Client: The target is a DUF1797 domain-containing protein from an unclassified Lactobacillus, possibly just one domain of it.

Its sequence is: MKSELEGIIKRLIAMQDGSGDIKSRHFEKDGKDLAKVTYDEDNKIFQVDEIVSGESYKFDNIDLVAIEIYDILGA

The starting binder is a nanobody: EVQLVESGGGLVQAGGSLRLSCVASGITISGHLLAWYRQPPGNERDWVATIRYSLTSYADSVKGRFTVSRDNAKNTLYLQMNSLEPEDTATYYCWDKQAGIWGQGTLVTVSS

This is the structural model for those sequences.
Amino acid sequence: MKSELEGIIKRLIAMQDGSGDIKSRHFEKDGKDLAKVTYDEDNKIFQVDEIVSGESYKFDNIDLVAIEIYDILGA
Amino acid sequence: EVQLVESGGGLVQAGGSLRLSCVASGITISGHLLAWYRQPPGNERDWVATIRYSLTSYADSVKGRFTVSRDNAKNTLYLQMNSLEPEDTATYYCWDKQAGIWGQGTLVTVSS
Repeated sequence: MKSELEGIIKRLIAMQDGSGDIKSRHFEKDGKDLAKVTYDEDNKIFQVDEIVSGESYKFDNIDLVAIEIYDILGA
Repeated sequence: EVQLVESGGGLVQAGGSLRLSCVASGITISGHLLAWYRQPPGNERDWVATIRYSLTSYADSVKGRFTVSRDNAKNTLYLQMNSLEPEDTATYYCWDKQAGIWGQGTLVTVSS
């Protein structure tokens, strides 16, 4: 059994490492786009855009981002 | 029945400290994402700090000066504000994401 949180955290860490062009990433469930995460390297801030609600949140803490994505995907 | 009530605001000189409280009633805040926002006079509401469980996040402008915390037994969210600057002058609001509610706000005025 695989951890969903481990998968989410690994994807967020990859955005921070910045070796590629990936500055934003979509999180989907059952083919439906539920969240967009953007990482601002200059300020070291994640922004989470929740697609259904239209709400946006900023975090400088990767664990808070991961928990919020996990909640969004479990809806 | 469900509400958040902020307190602790007031007039303080630059360099001073204040501790804001946000008491919840009609809901239990344990496990909720809680945040402080502030609205400077004539401006939009800006994010200040967030807490969920023991995890915290801060706006760059307040890092190292403000500390968000909570006491689940008292159903209360706190904001400790140190090294206050005139630019911190604003009405401070608490917010509970899961409940979708805001407090009424408490005014903080920092004089030079």

What is the site like?

Consultant: The target's strands contribute Ile45, Glu50, Tyr57, Lys58 and Phe59, its loops Asn43, Asp60 and Asn61, and a helical stretch Asp63, Leu64, Ile67, Glu68, Asp71 and Ile72. The surface thus mixes aromatic and aliphatic side chains with many acidic ones. However believable, the structures and binding effects here are all computed, not measured. Numbering runs sequentially along each chain, without an antibody scheme.

Client: With the starting nanobody as the template, what does Y58A in CDR2 do?

Consultant: Predicted binding is essentially unchanged. The template has no reliable placement on the target, while in the variant the backbone of Ala58 hydrogen-bonds to target Asp60. That bond brings no evident advantage, and the mutation is not kept.

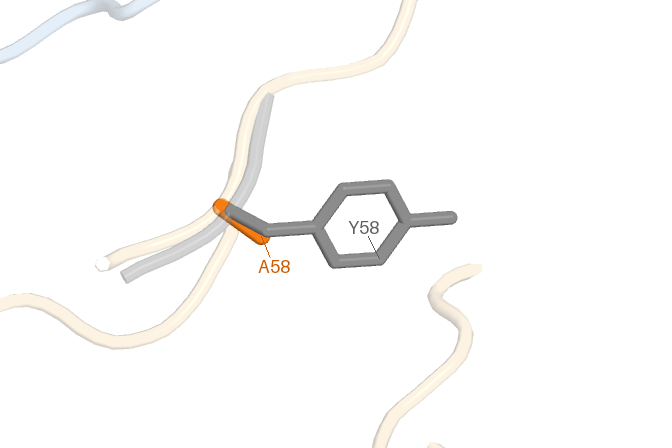
Y58A, with no target residue near enough to draw; close-ups show the old side chain in gray, the new one in orange and target residues in blue. Here and below, any dashes link polar atoms that lie close in one sampled model; the description keeps to bonds found in a majority of the models.

Client: And R52F, also in CDR2?

Consultant: It gives a predicted loss, so Arg52 stays. Neither version docks convincingly, so contacts cannot explain the result, though giving up a positive charge may be unhelpful against so acidic a site.

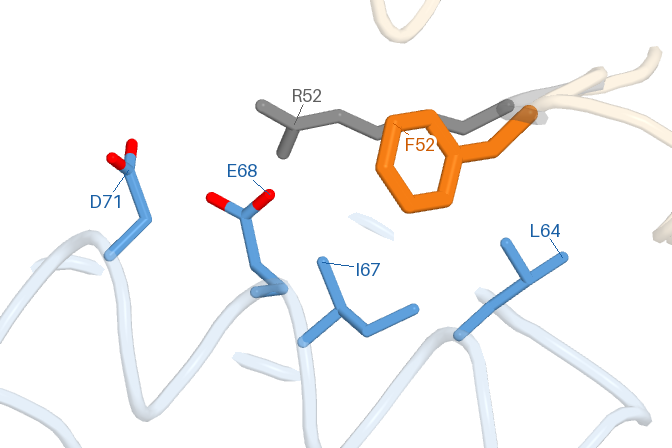
R52F, with target Leu64, Ile67, Glu68 and Asp71.

Client: What about L33S in CDR1?

Consultant: The prediction hardly moves, and the template stands. Trading the hydrophobic leucine for a small, polar serine leaves the nanobody without a well-defined position on the target.

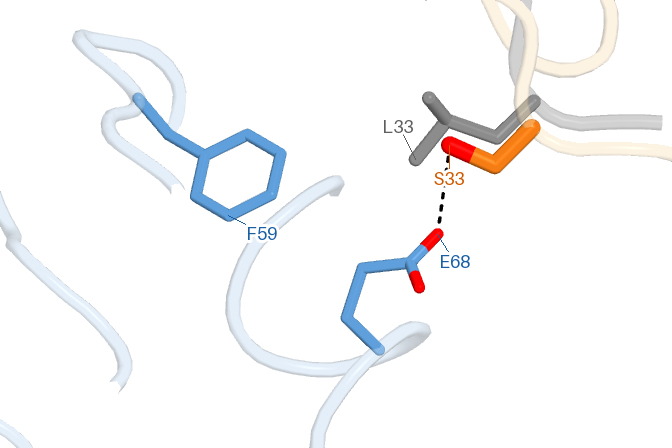
L33S, with target Phe59 and Glu68.

Client: How does S57K in CDR2 fare?

Consultant: That variant shows a predicted loss and is dropped. The binding mode is uncertain with either serine or lysine, so no particular contact can be blamed. Simply adding positive charge is evidently not enough.

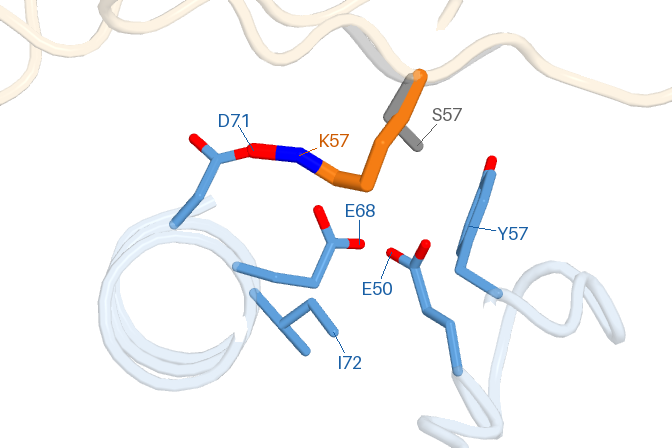
S57K, with the old binder laid onto the new pose, beside target Glu50, Tyr57, Glu68, Asp71 and Ile72.

Client: What happens with L33R in CDR1?

Consultant: There is a predicted gain, and this variant becomes the template. Where the leucine version had no settled placement, Arg33 lies against target Tyr57 and Phe59 and forms a salt bridge with target Glu68. Arginine probably suits this spot because it can rest along aromatic rings while presenting its charged tip to an acid, a combination that neither leucine nor serine offers.

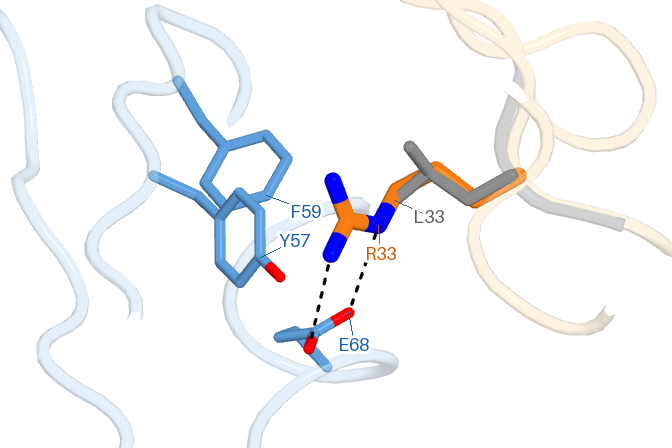
L33R, with target Tyr57, Phe59 and Glu68.

Client: On that template, what does S57Y do?

Consultant: It causes a large predicted loss. The binder's Ser57 hydrogen-bonds to both the backbone and the side chain of target Asp60, whereas the tyrosine variant has no dependable docking. The ring may be too bulky for such a close approach to the target's loop, and serine stays.

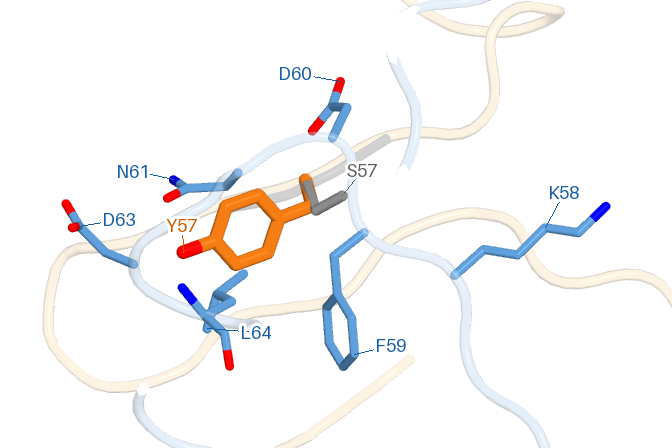
S57Y laid onto the earlier design's pose, near target Phe59, Asp60, Asn61 and Leu64.

Client: And arginine there, S57R?

Consultant: Again the predicted loss is large, and the template is unchanged. Arginine could in principle pair with target Asp60, but serine's hydrogen bonds give way to no credible complex at all. Lack of room plausibly outweighs the attraction between charges.

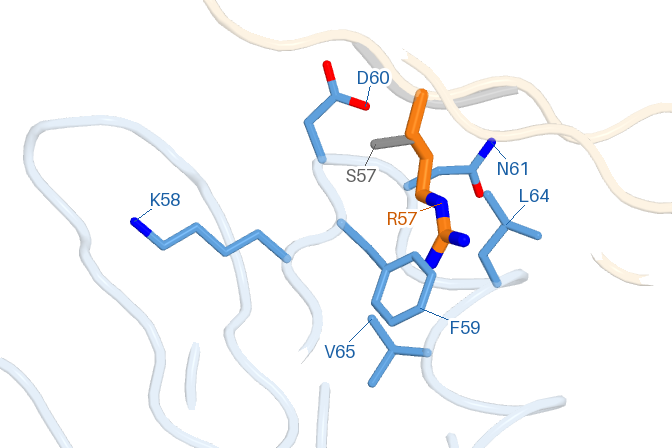
S57R laid onto the earlier design's pose, near target Phe59, Asp60, Asn61 and Val65.

Client: What does S57K do now that Arg33 is present?

Consultant: A large predicted loss rules it out. The arrangement in which Ser57 bonds to target Asp60 is no longer supported, and nothing definite replaces it. Lysine is unfavorable on both templates, consistent with a position that cannot accommodate long side chains.

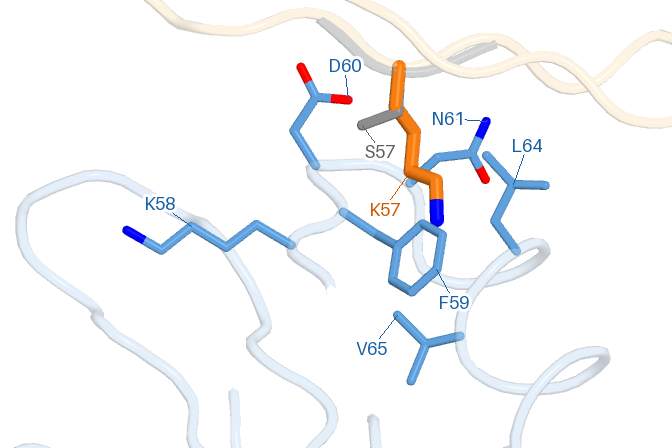
S57K laid onto the earlier design's pose, near target Phe59, Asp60, Asn61 and Leu64.

Client: How about the neighboring mutation Y58T?

Consultant: Predicted binding stays about level, so it is not adopted. Tyr58 only grazes target Asp60, and threonine does the same. The binder's framework Trp47 loses its packing against target Lys58 at little apparent cost. The ring at binder position 58 seems dispensable.

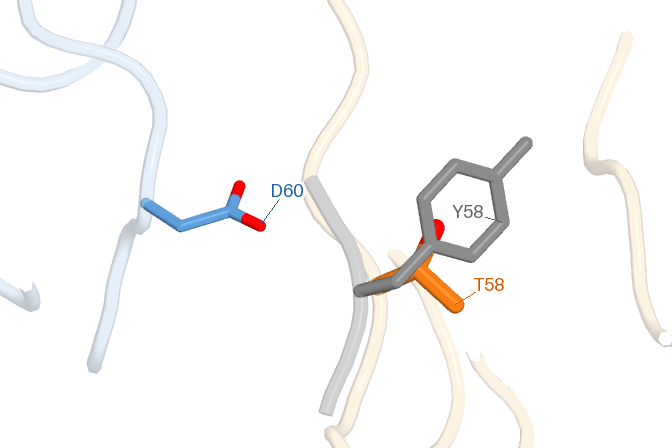
Y58T, with target Asp60.

Client: What comes of an acid at binder position 57, S57D?

Consultant: No appreciable change is predicted, and the template keeps serine. Asp57 retains the hydrogen bond to the backbone of target Asp60 and rests against target Phe59, but serine's bond to the Asp60 side chain is replaced by two negative charges close together. Binder Trp47 also loses contact with target Lys58. These effects may offset one another, and tolerance of a short acid suggests that size matters more here than charge.

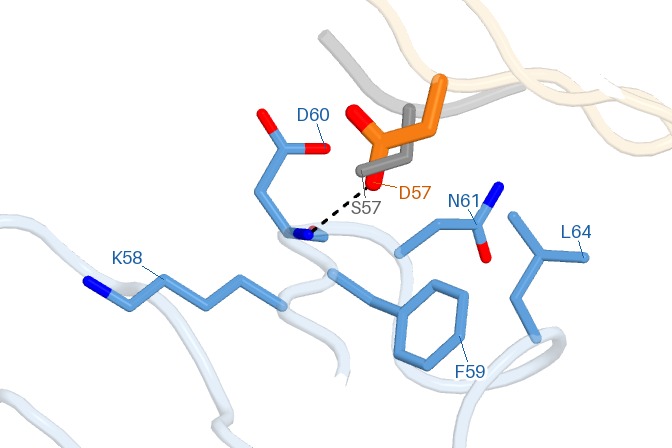
S57D, with target Lys58, Phe59, Asp60, Asn61 and Leu64.

Client: And Y58F, which removes just the hydroxyl?

Consultant: It is roughly neutral in the predictions and is not carried forward. Tyrosine's glancing contact with target Asp60 becomes a hydrogen bond from the backbone of Phe58. A main-chain bond needs no particular ring, and the hydroxyl appears to contribute little.

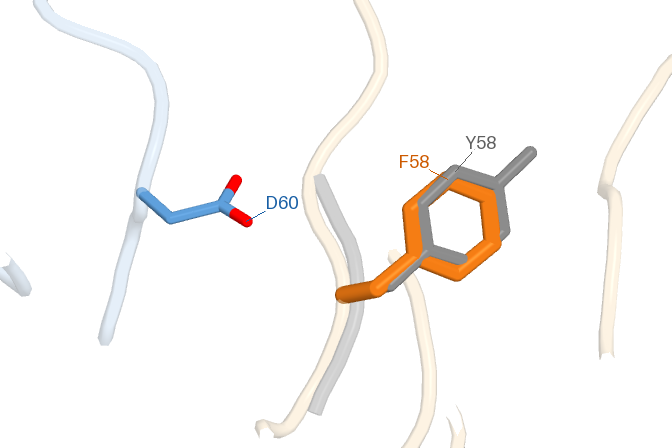
Y58F, with target Asp60.

Client: What is the effect of T50P in CDR2?

Consultant: It brings a predicted gain and joins Arg33 in the template. Thr50 merely brushes target Phe59 and Leu64, while Pro50 sits against Phe59. Elsewhere, binder Trp47 picks up packing with that same ring, and binder Lys97 with target Glu68. Proline's compact, nonpolar ring probably suits this hydrophobic patch better than threonine's hydroxyl, and it may help other side chains settle.

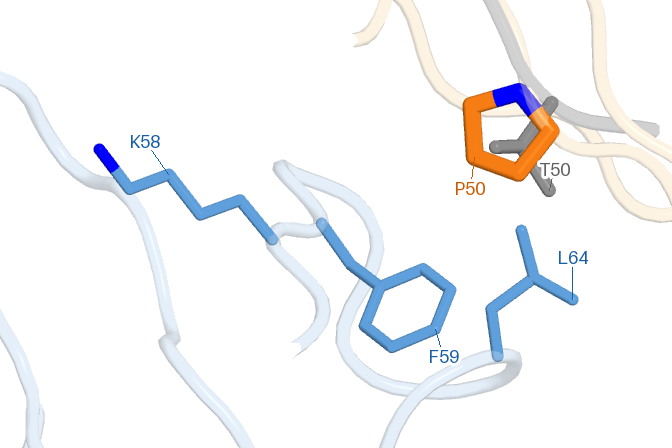
T50P, with target Lys58, Phe59 and Leu64.

Client: What about an aromatic ring there, P50F?

Consultant: The result is a large predicted loss, so proline stays. Phe50 keeps the contact with target Phe59 and reaches target Tyr57, and binder Lys63 gains packing against target Asp60, but binder Trp47 comes off Phe59. The larger ring may disturb the fit around it. Additional contacts do not necessarily make a better interface.

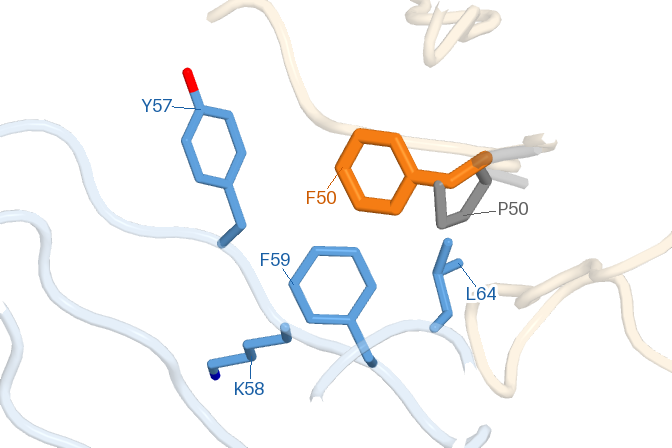
P50F, with target Tyr57, Lys58, Phe59 and Leu64.

Client: How does K97P in CDR3 turn out?

Consultant: Predicted binding suffers a large loss, and lysine is retained. Lys97 forms salt bridges with target Glu50 and Glu68 and lies against target Tyr57 and Glu68. With proline, the nanobody cannot be placed with confidence. The mutation removes both charge and reach and may also bend the loop, any of which could contribute.

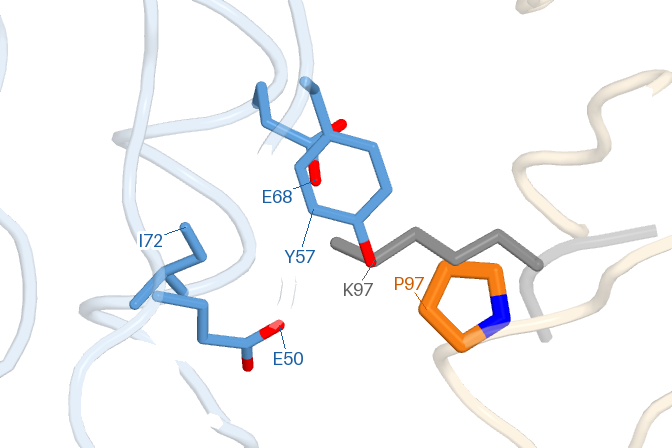
K97P, with target Glu50, Tyr57, Glu68 and Ile72.

Client: And R33K, exchanging one basic residue for another?

Consultant: This too is a large predicted loss. Arg33 contacts target Tyr57 and Phe59 while pairing with Glu68, but the lysine variant finds no clear binding mode. Charge alone seems insufficient: arginine's flat guanidinium group may fit the rings and the acid in a way that lysine's amine cannot. Arg33 remains.

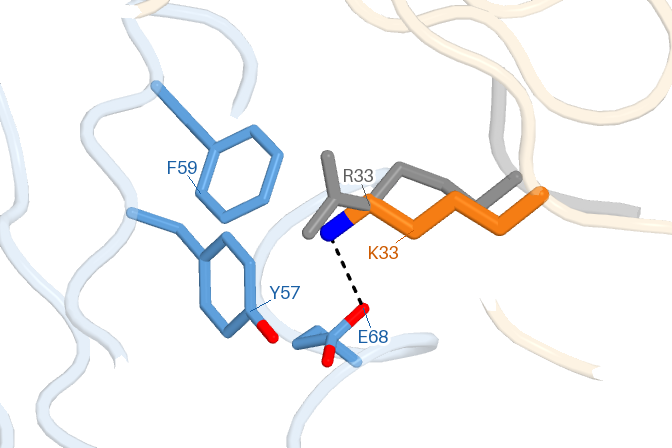
R33K, with target Tyr57, Phe59 and Glu68.

Client: What does Y58R do?

Consultant: It is set aside with a large predicted loss. In this template the backbone of Tyr58 hydrogen-bonds to target Asp60, and with arginine the docking becomes uncertain. A backbone bond does not explain that sensitivity. Since alanine, threonine and phenylalanine are tolerated on earlier templates, arginine's charge or length may be responsible.

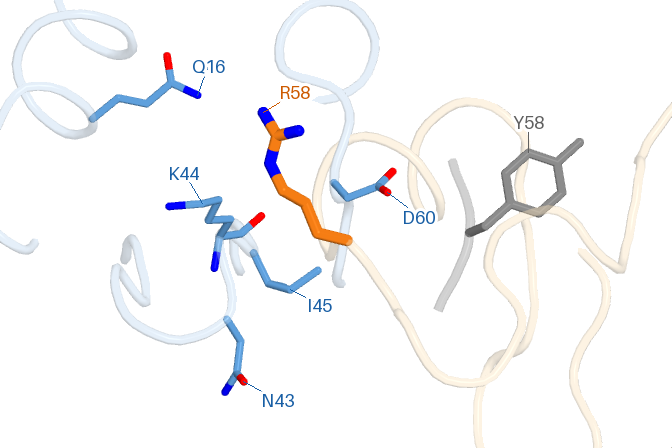
Y58R laid onto the earlier design's pose, near target Gln16, Asn43, Lys44, Ile45 and Asp60.

Client: What about L55F in CDR2?

Consultant: A large loss is predicted, and leucine stays. Leu55 nestles against Asp63, Leu64 and Ile67 on the target's helix, while the phenylalanine variant lacks a trustworthy placement. Both residues are hydrophobic, so shape is the likely difference, with a branched side chain fitting where a broad, rigid ring does not.

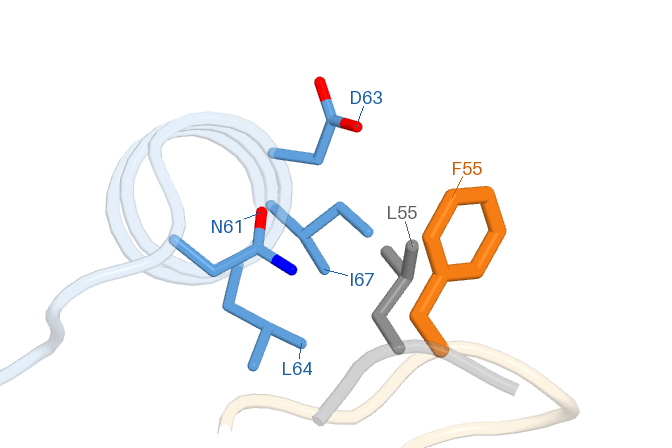
L55F, with target Asn61, Asp63, Leu64 and Ile67.

Client: What happens if binder position 57 has no side chain, as in S57G?

Consultant: That yields a predicted gain, and Gly57 enters the template. Ser57 lies against target Phe59 and hydrogen-bonds to the backbone and side chain of target Asp60. Glycine only skims Asp60 and Leu64, but binder Pro50 now packs against target Leu64. Extra room or backbone freedom may allow a closer hydrophobic fit that is worth more than serine's bonds, which agrees with the losses for bulky residues here.

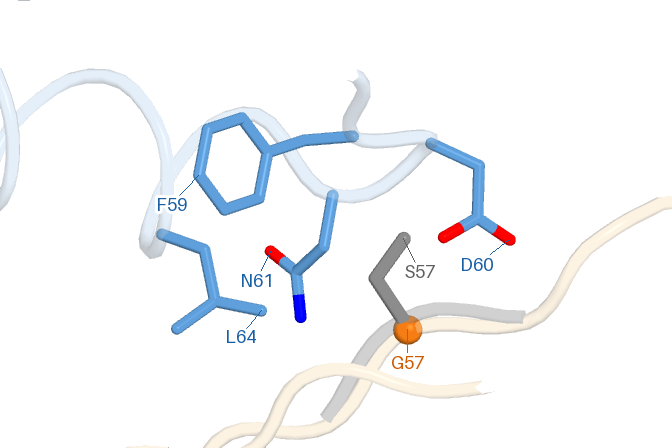
S57G, with target Phe59, Asp60, Asn61 and Leu64.

Client: With Gly57 in place, what does the reversal P50T do?

Consultant: It produces a predicted loss, so Pro50 is kept. Proline's packing against target Phe59 and Leu64 fades to marginal contact with threonine, and binder Lys97 no longer packs against target Glu68. Proline is thus favored over threonine with either serine or glycine at binder position 57.

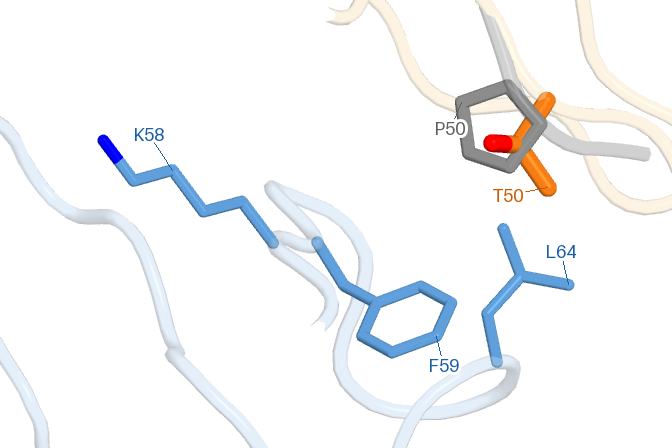
P50T, with target Lys58, Phe59 and Leu64.

Client: Which design is best overall?

Consultant: It is L33R/T50P/S57G, with a large predicted gain over the start and a confidently modelled interface.

Its sequence is: EVQLVESGGGLVQAGGSLRLSCVASGITISGHRLAWYRQPPGNERDWVAPIRYSLTGYADSVKGRFTVSRDNAKNTLYLQMNSLEPEDTATYYCWDKQAGIWGQGTLVTVSS

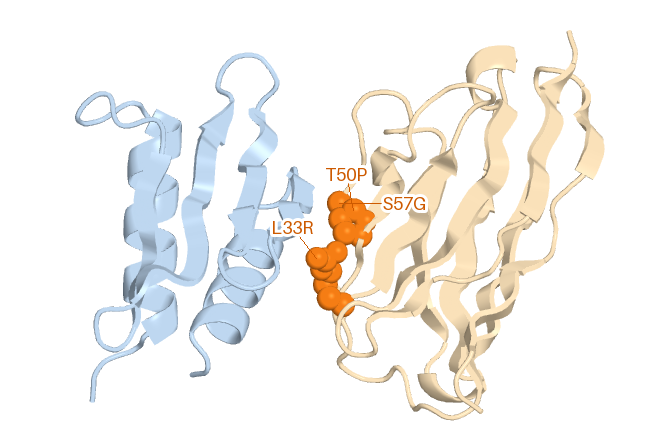
The whole final complex, with the target in pale blue, the binder in pale orange and the side chains changed by L33R/T50P/S57G as orange spheres.

Client: So what does this target want from a binder?

Consultant: The predictions favor close packing on its aromatic and aliphatic residues, with precisely placed basic side chains meeting its acids. Binder Arg33 covers target Tyr57 and Phe59 while pairing with Glu68, and binder Lys97 bridges target Glu50 and Glu68. The binder's Arg52 and Lys63 pair with target Asp71 and Asp60, respectively.

For packing, they favor a compact proline at binder position 50 against target Phe59 and Leu64, leucine at 55 against the helix, and glycine at 57. The backbones of binder Thr56 and Tyr58 bond to target Asn61 and Asp60. Binder Trp47 rests on target Ile45, Lys58 and Phe59, binder Tyr53 on target Ile67, and binder Trp95 on target Tyr57, although no variant tests those three binder residues.

On the binder, the predictions argue against long or bulky side chains at 57, phenylalanine at 50, 52 or 55, arginine at 58, proline at 97, and lysine in place of Arg33. Positive charge appears to help only where the side chain's shape also fits.